# Mutating a nanobody against an Oceanisphaera cation transporter

The binder covers a patch of beta strands and neighbouring loops, where methionine, leucine and valine lie among histidines and charged side chains. The target is a cation transporter from Oceanisphaera, possibly just one domain of it, and the binder is a nanobody.

Target sequence: MITLTRLLAETSKVDRLVIQSHDMCMYLVELTLAGKPEVLAGEDGRPRVFRSIEHIKEALAELEVAGAVLVQHSPYHEMIGLAEESVPPLELDIVWPARQLG

Starting nanobody: QVQLVESGGGSVQAGGSLRLSCAASGSVSSNTLFGWYRQAPGKQRELVAAIAGGTNTVYADFVKGRFTISRDNAKNTVYLQMNSLKPEDTAVYYCKAILLSSRFLRYYDEYWGQGTQVTVSS

Numbering is sequential along each chain, not by an antibody scheme. Every structure and effect here comes from computation, with no binding measured. Each variant is built on and compared with the current lead, initially the starting nanobody. Mutations are always in the binder.

## G53->N/R106->W

G53 in CDR2 grazes target D44 and R46, while R106 in CDR3 grazes target Q20, E30 and H73. Which way does binding move with these mutations?

Prediction: Downward. The model cannot place the variant reliably. Losing glycine's flexibility or a positive charge near target E30 could be responsible.

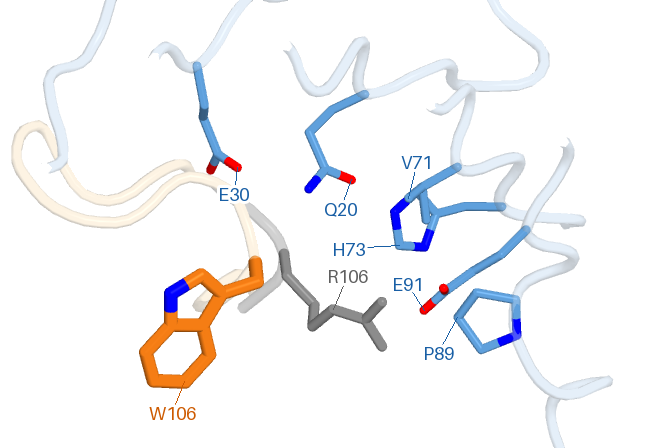
R106->W near target Q20, E30, H73 and E91, with the old side chain gray, the new one orange and target residues blue. Each close-up shows one of several predicted models, with close polar atoms joined by dashes; only those that persist from model to model count as bonds in the text.

## V58->F/Y108->G

V58 in CDR2 rests against target M26, and Y108 in CDR3 against target H22 and H73. Does this pair reduce affinity?

Prediction: Yes, it does. No dependable pose emerges. Glycine removes the ring that meets the histidines, and phenylalanine may crowd its site, but the effects cannot be separated.

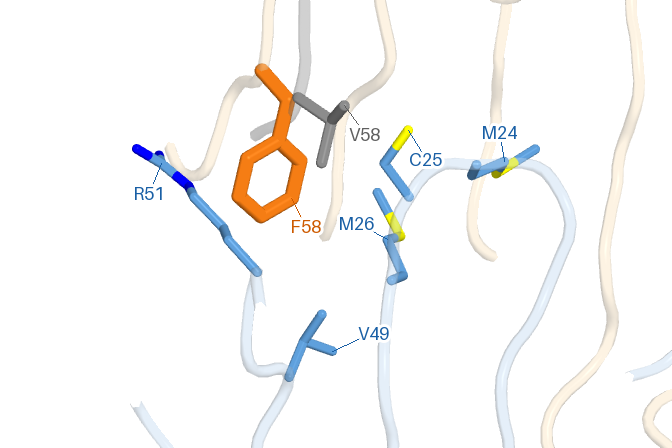
V58->F with target M26, V49 and R51.

## T55->W/R106->T

T55 in CDR2 has no lasting target contact, and R106 only brushes target Q20, E30 and H73. Does this pair help, hurt or do neither?

Prediction: It hurts, leaving the pose uncertain. Both variants lacking R106 fare worse, which suggests the arginine is useful, though each carries another mutation.

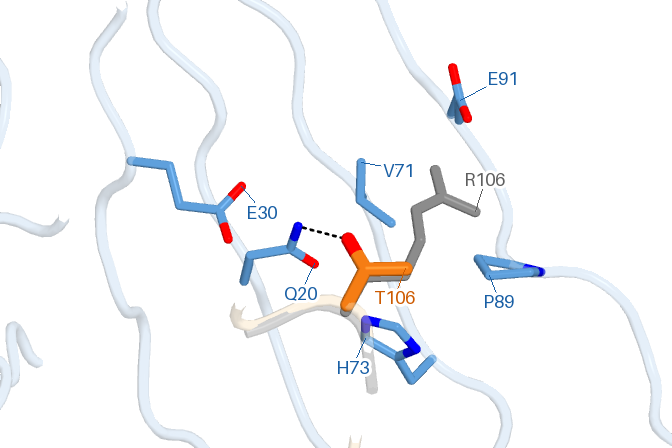
R106->T with target Q20, E30, H73 and E91.

## A52->I/Y108->F

A52 in CDR2 touches target M26, and Y108 lies against target H22 and H73. If made, would this variant lose grip?

Prediction: No, its grip would tighten, and it becomes the current lead. I52 contacts target P47 and V49, while F108 keeps both histidines. Binder S30 gains a hydrogen bond to target R46, and the binder's L47 and A50 lose touch with target M24. Isoleucine plausibly fills a hydrophobic patch better than alanine, although neither mutation is tested alone.

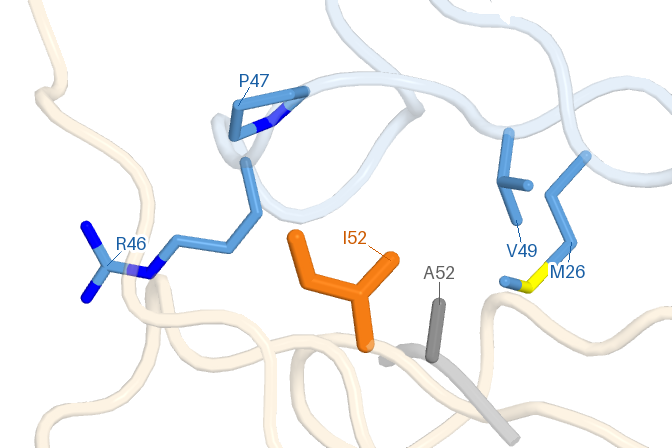
A52->I with target M26, R46, P47 and V49.

## S102->R

S102 in CDR3 lightly touches target M1 and V39. In which direction, if any, does arginine shift binding?

Prediction: Sharply downward, with no trustworthy pose. A long, charged side chain may fit poorly beside these nonpolar residues, though serine's faint contacts do little to explain so large an effect.

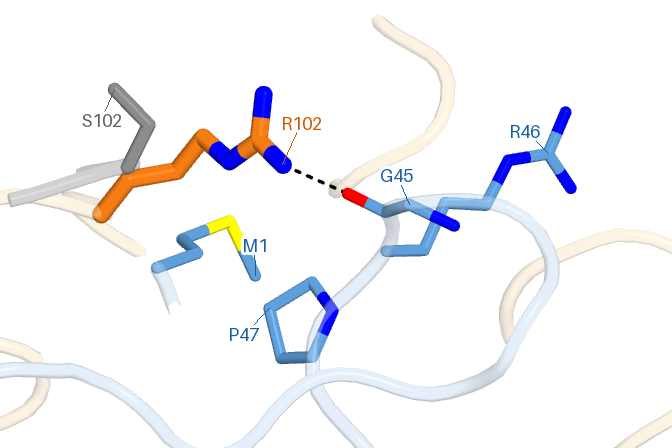
S102->R with target M1, R46 and P47.

## L105->G

L105 in CDR3 nestles among target Q20, L28, E30, V39 and P47, and its backbone hydrogen-bonds to E30. Does glycine here lower affinity?

Prediction: Yes, greatly. The model finds no convincing placement. Glycine probably empties a well-filled hollow and loosens the backbone that makes the hydrogen bond.

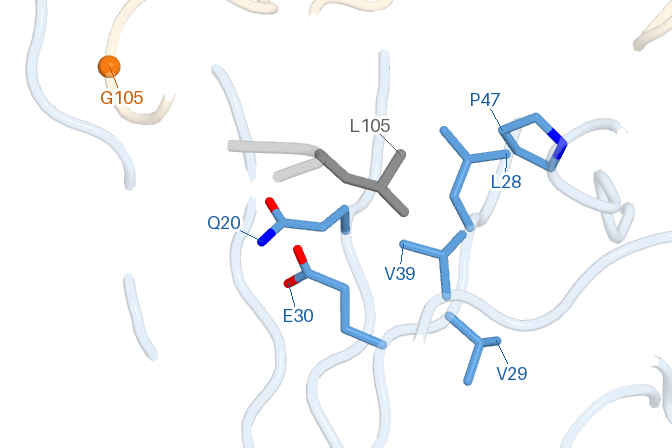
L105->G overlaid on the lead's pose, with target Q20, L28, E30, V39 and P47.

## S102->R/F108->Y

S102 skims target M1 and V39, while F108 leans on target H22 and H73. Is this combination helpful, harmful or neutral?

Prediction: Very harmful, and the pose is unresolved. S102->R does comparable damage alone, so this says little about restoring the tyrosine.

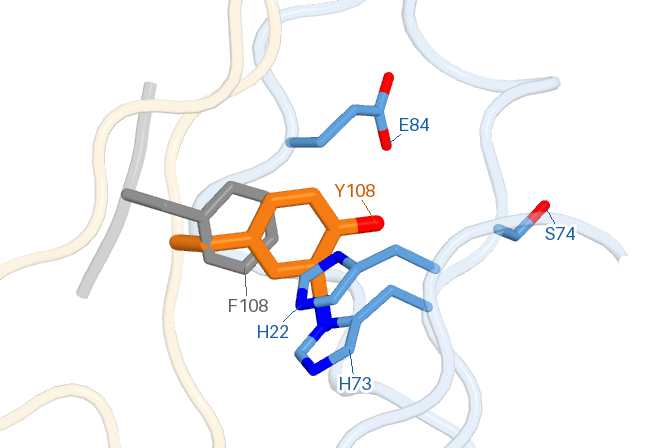
F108->Y with target H22 and H73.

## Y59->H/L105->Y

Y59 in CDR2 just reaches target R51, and L105 fills the hollow around target L28 and V39. Would these mutations loosen the binder's grip?

Prediction: Yes, considerably, with no reliable pose. Tyrosine may be too bulky where glycine is too small, suggesting a site sized for leucine. Y59->H could also contribute.

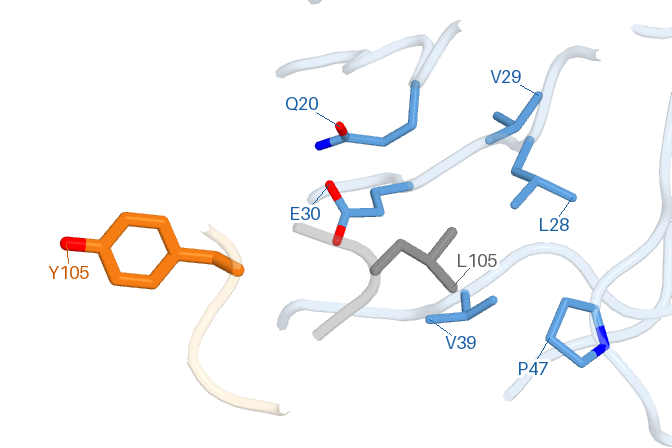
L105->Y overlaid on the lead's pose, with target Q20, L28, E30 and V39.

## L100->Y/D109->T

In CDR3, L100 contacts target L28, while D109 has no consistent partner on the target. Which way does binding go?

Prediction: Upward, making this the current lead. Y100 keeps L28 and both lies against and hydrogen-bonds to target H22. Binder L33 also picks up target V49. Tyrosine seems suited to this junction of polar and nonpolar surface. T109 makes no regular contact, but removing a negative charge could still matter.

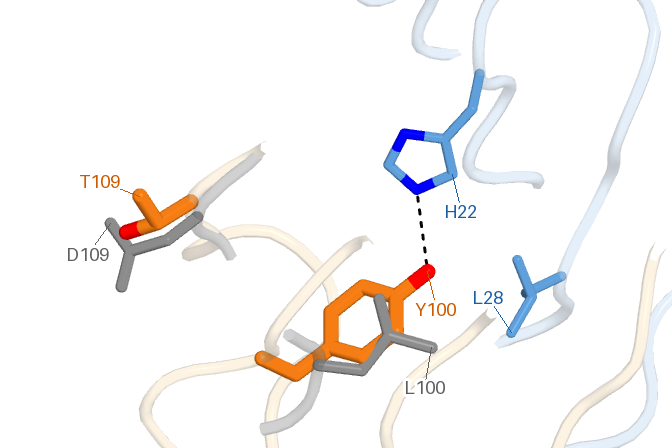
The L100->Y/D109->T variant with target H22 and L28.

## L33->K/N56->Y

L33 in CDR1 sits against target M26 and V49. N56 in CDR2 touches target R48 and hydrogen-bonds to the backbone of target P47. Does this pair weaken affinity?

Prediction: Yes, severely. The complex is no longer modelled with confidence. Lysine brings charge to a greasy patch, and tyrosine probably cannot copy asparagine's short reach to the backbone. Either could account for the loss.

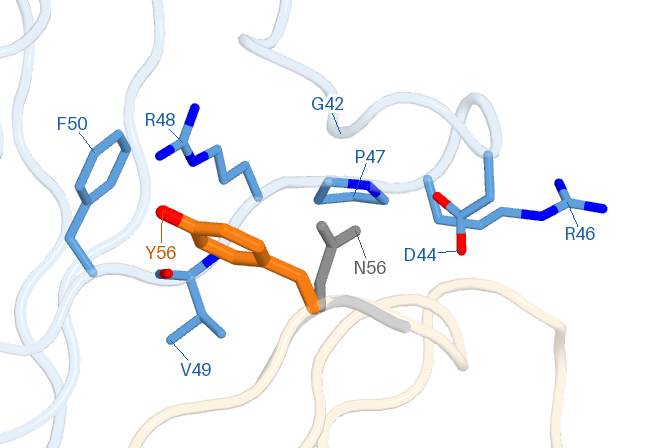
N56->Y overlaid on the lead's pose, with target D44, R46, P47 and R48.

## Y100->H

Y100 hydrogen-bonds to target H22 and rests against both H22 and L28. Does histidine help, hurt or make no difference?

Prediction: It hurts badly, and no credible pose remains. Leucine and tyrosine both offer nonpolar surface to target L28, which the more polar histidine may supply poorly. Being a ring that can hydrogen-bond is apparently not enough.

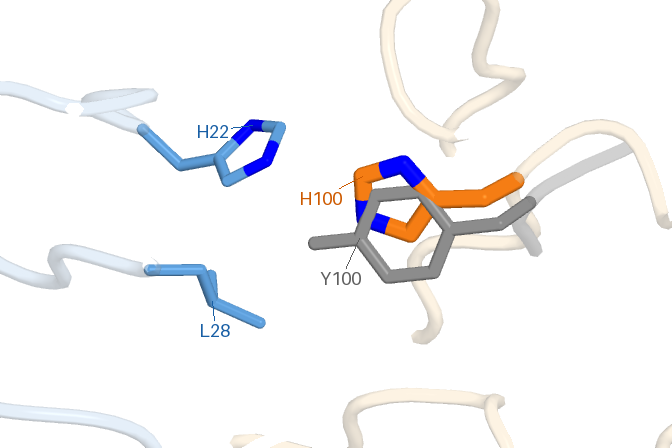
Y100->H overlaid on the lead's pose, with target H22 and L28.

## L33->P/Y59->F

L33 contacts target M26 and V49, and Y59 brushes target R51. Would this variant's hold slacken?

Prediction: Yes, markedly. The pose shifts, with P33 keeping M26 but losing V49, and F59 making no lasting contact. Binder S30 loses target R46, and new contacts with target D44 and M24 do not compensate. Proline may distort the end of CDR1, though it is not tested alone.

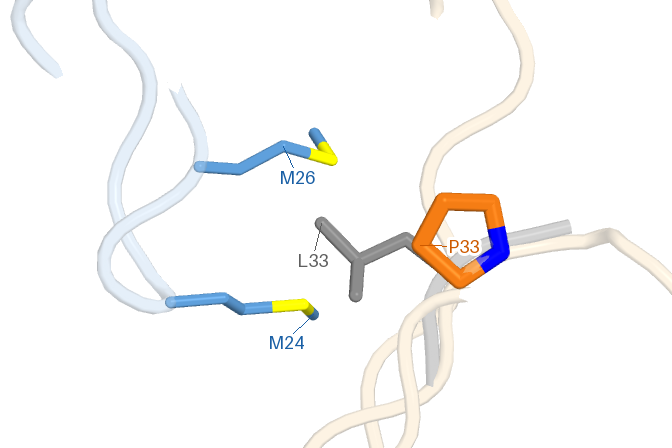
L33->P with target M24 and M26, the earlier binder overlaid on the variant's pose.

## G54->T

G54 in CDR2 hydrogen-bonds through its backbone to target D44. In which direction, if any, does threonine move binding?

Prediction: There is essentially no change, so the current lead keeps G54. T54 makes the same hydrogen bond, presumably because it needs no particular side chain.

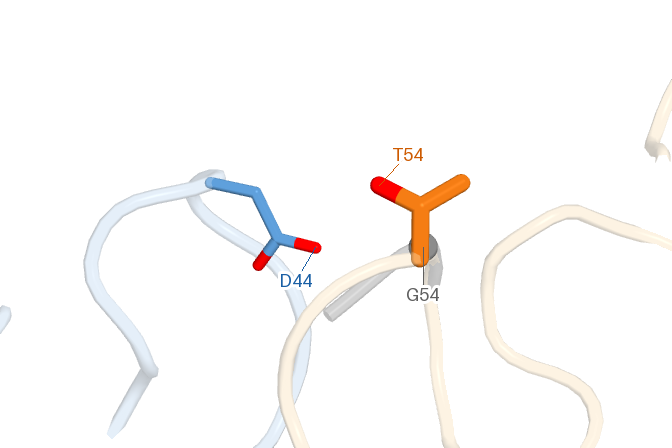
G54->T with target D44.

## S29->D/Y59->F

S29 in CDR1 has no stable target contact, and Y59 grazes target R51. Do these mutations reduce affinity?

Prediction: No, they raise it, and the variant becomes the current lead. D29 still has no regular partner and F59 still only grazes R51, so contacts do not explain the gain. Tolerance of F59 here points to proline as the likelier problem in L33->P/Y59->F.

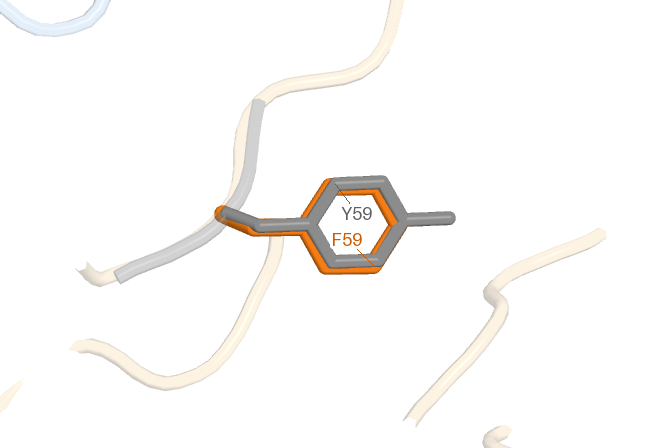
A close-up of Y59->F, with no target residue near enough to be drawn.

## E110->D

E110 in CDR3 touches target E78 and sits near the negative charges of both E78 and target D23. Is aspartate helpful, harmful or neutral?

Prediction: Strongly harmful, leaving no dependable pose. Aspartate keeps the charge but holds it closer to the backbone, perhaps disturbing the loop. The contacts give no clear reason for the size of the loss.

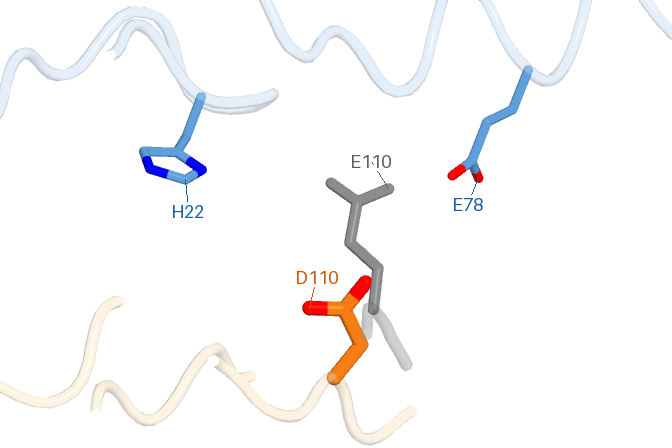
E110->D with target H22 and E78.

## F104->G

F104 in CDR3 makes only glancing contact with target E30. Would the binder lose grip with glycine here?

Prediction: No, its grip would tighten, and this becomes the current lead. G104 still grazes E30, while binder F59 gains a backbone hydrogen bond to target R51. The ring apparently contributes little, and glycine may let the loop settle more comfortably beside binder L105.

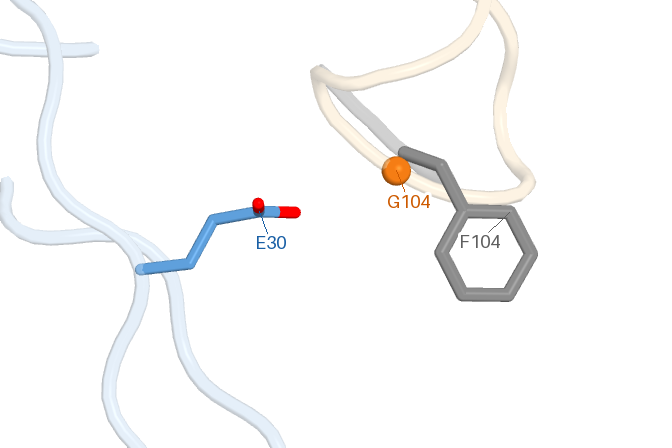
F104->G with target E30.

## S30->Y/K96->P

S30 in CDR1 touches and hydrogen-bonds to target R46. K96 in CDR3 forms a salt bridge with target D23. Which way does binding shift?

Prediction: Steeply downward. Y30 touches R46 without the hydrogen bond, and P96 has no lasting contact. Binder Y37 also stops resting against D23. Losing these polar links is a likely cause, and proline may additionally disrupt the strand entering CDR3.

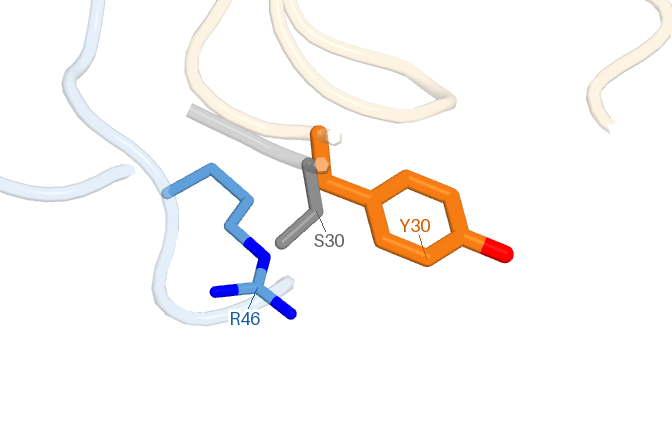
S30->Y with target R46.

## L33->A/I98->Q

L33 lies against target M26, and I98 in CDR3 against target H22. Does this pair lower affinity?

Prediction: Yes, by a wide margin, and the pose becomes unreliable. Alanine shrinks one hydrophobic contact while glutamine makes the other polar. Either or both could be responsible.

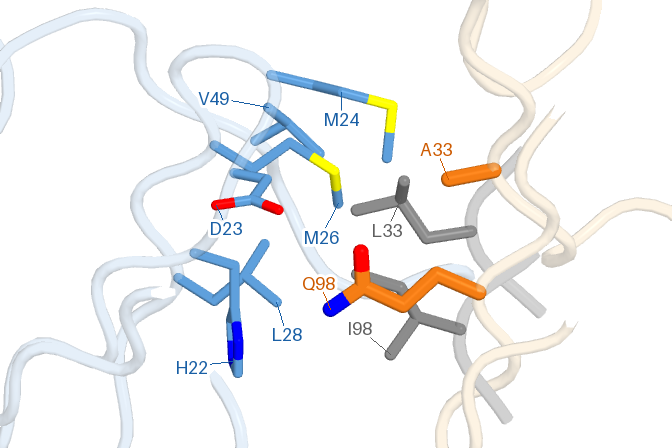
L33->A/I98->Q with target H22, M24, M26, L28 and V49.

## The resulting design

The best design overall carries S29->D/A52->I/Y59->F/L100->Y/F104->G/Y108->F/D109->T. It is predicted to bind far better than the starting nanobody, with a confidently modelled interface.

Final nanobody: QVQLVESGGGSVQAGGSLRLSCAASGSVDSNTLFGWYRQAPGKQRELVAAIIGGTNTVFADFVKGRFTISRDNAKNTVYLQMNSLKPEDTAVYYCKAILYSSRGLRYFTEYWGQGTQVTVSS

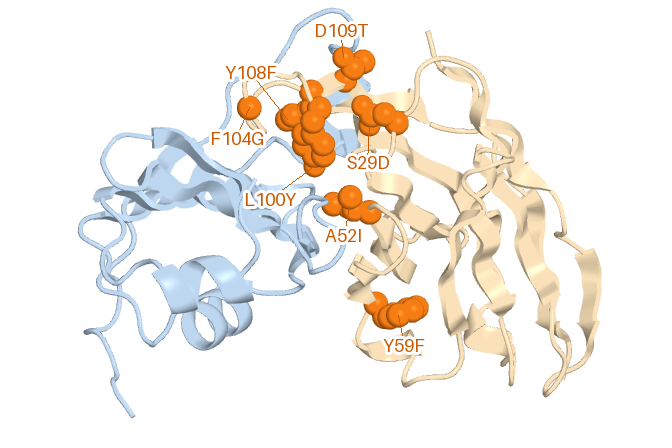
The whole final complex, with the target pale blue, the binder pale orange and side chains that differ from the start as orange spheres.

## What this target wants from a binder

The predictions favor well-fitted hydrophobic side chains across the target's strands. Binder position 105 suits leucine, which fits against target L28 and V39. Position 100 suits tyrosine, which bridges target H22 and L28, with binder I98 and F108 also meeting H22. Binder L33 covers target M26, while I52 and V58 meet target V49.

Polar links complete the modelled interface. Binder K96 and Y37 engage target D23, binder S30 and N56 hydrogen-bond to the target's D44 to P47 loop, and binder R106 forms a salt bridge with target E91.

The clearest things to avoid, each predicted to be very costly alone, are glycine at binder position 105, histidine at 100, arginine at 102 and aspartate at 110. Replacing L33, K96 or R106 also looks unfavorable, though the evidence comes only from paired mutations. Added bulk is no goal in itself: threonine at 54 is neutral in the predictions, and at 104 they favor glycine over phenylalanine.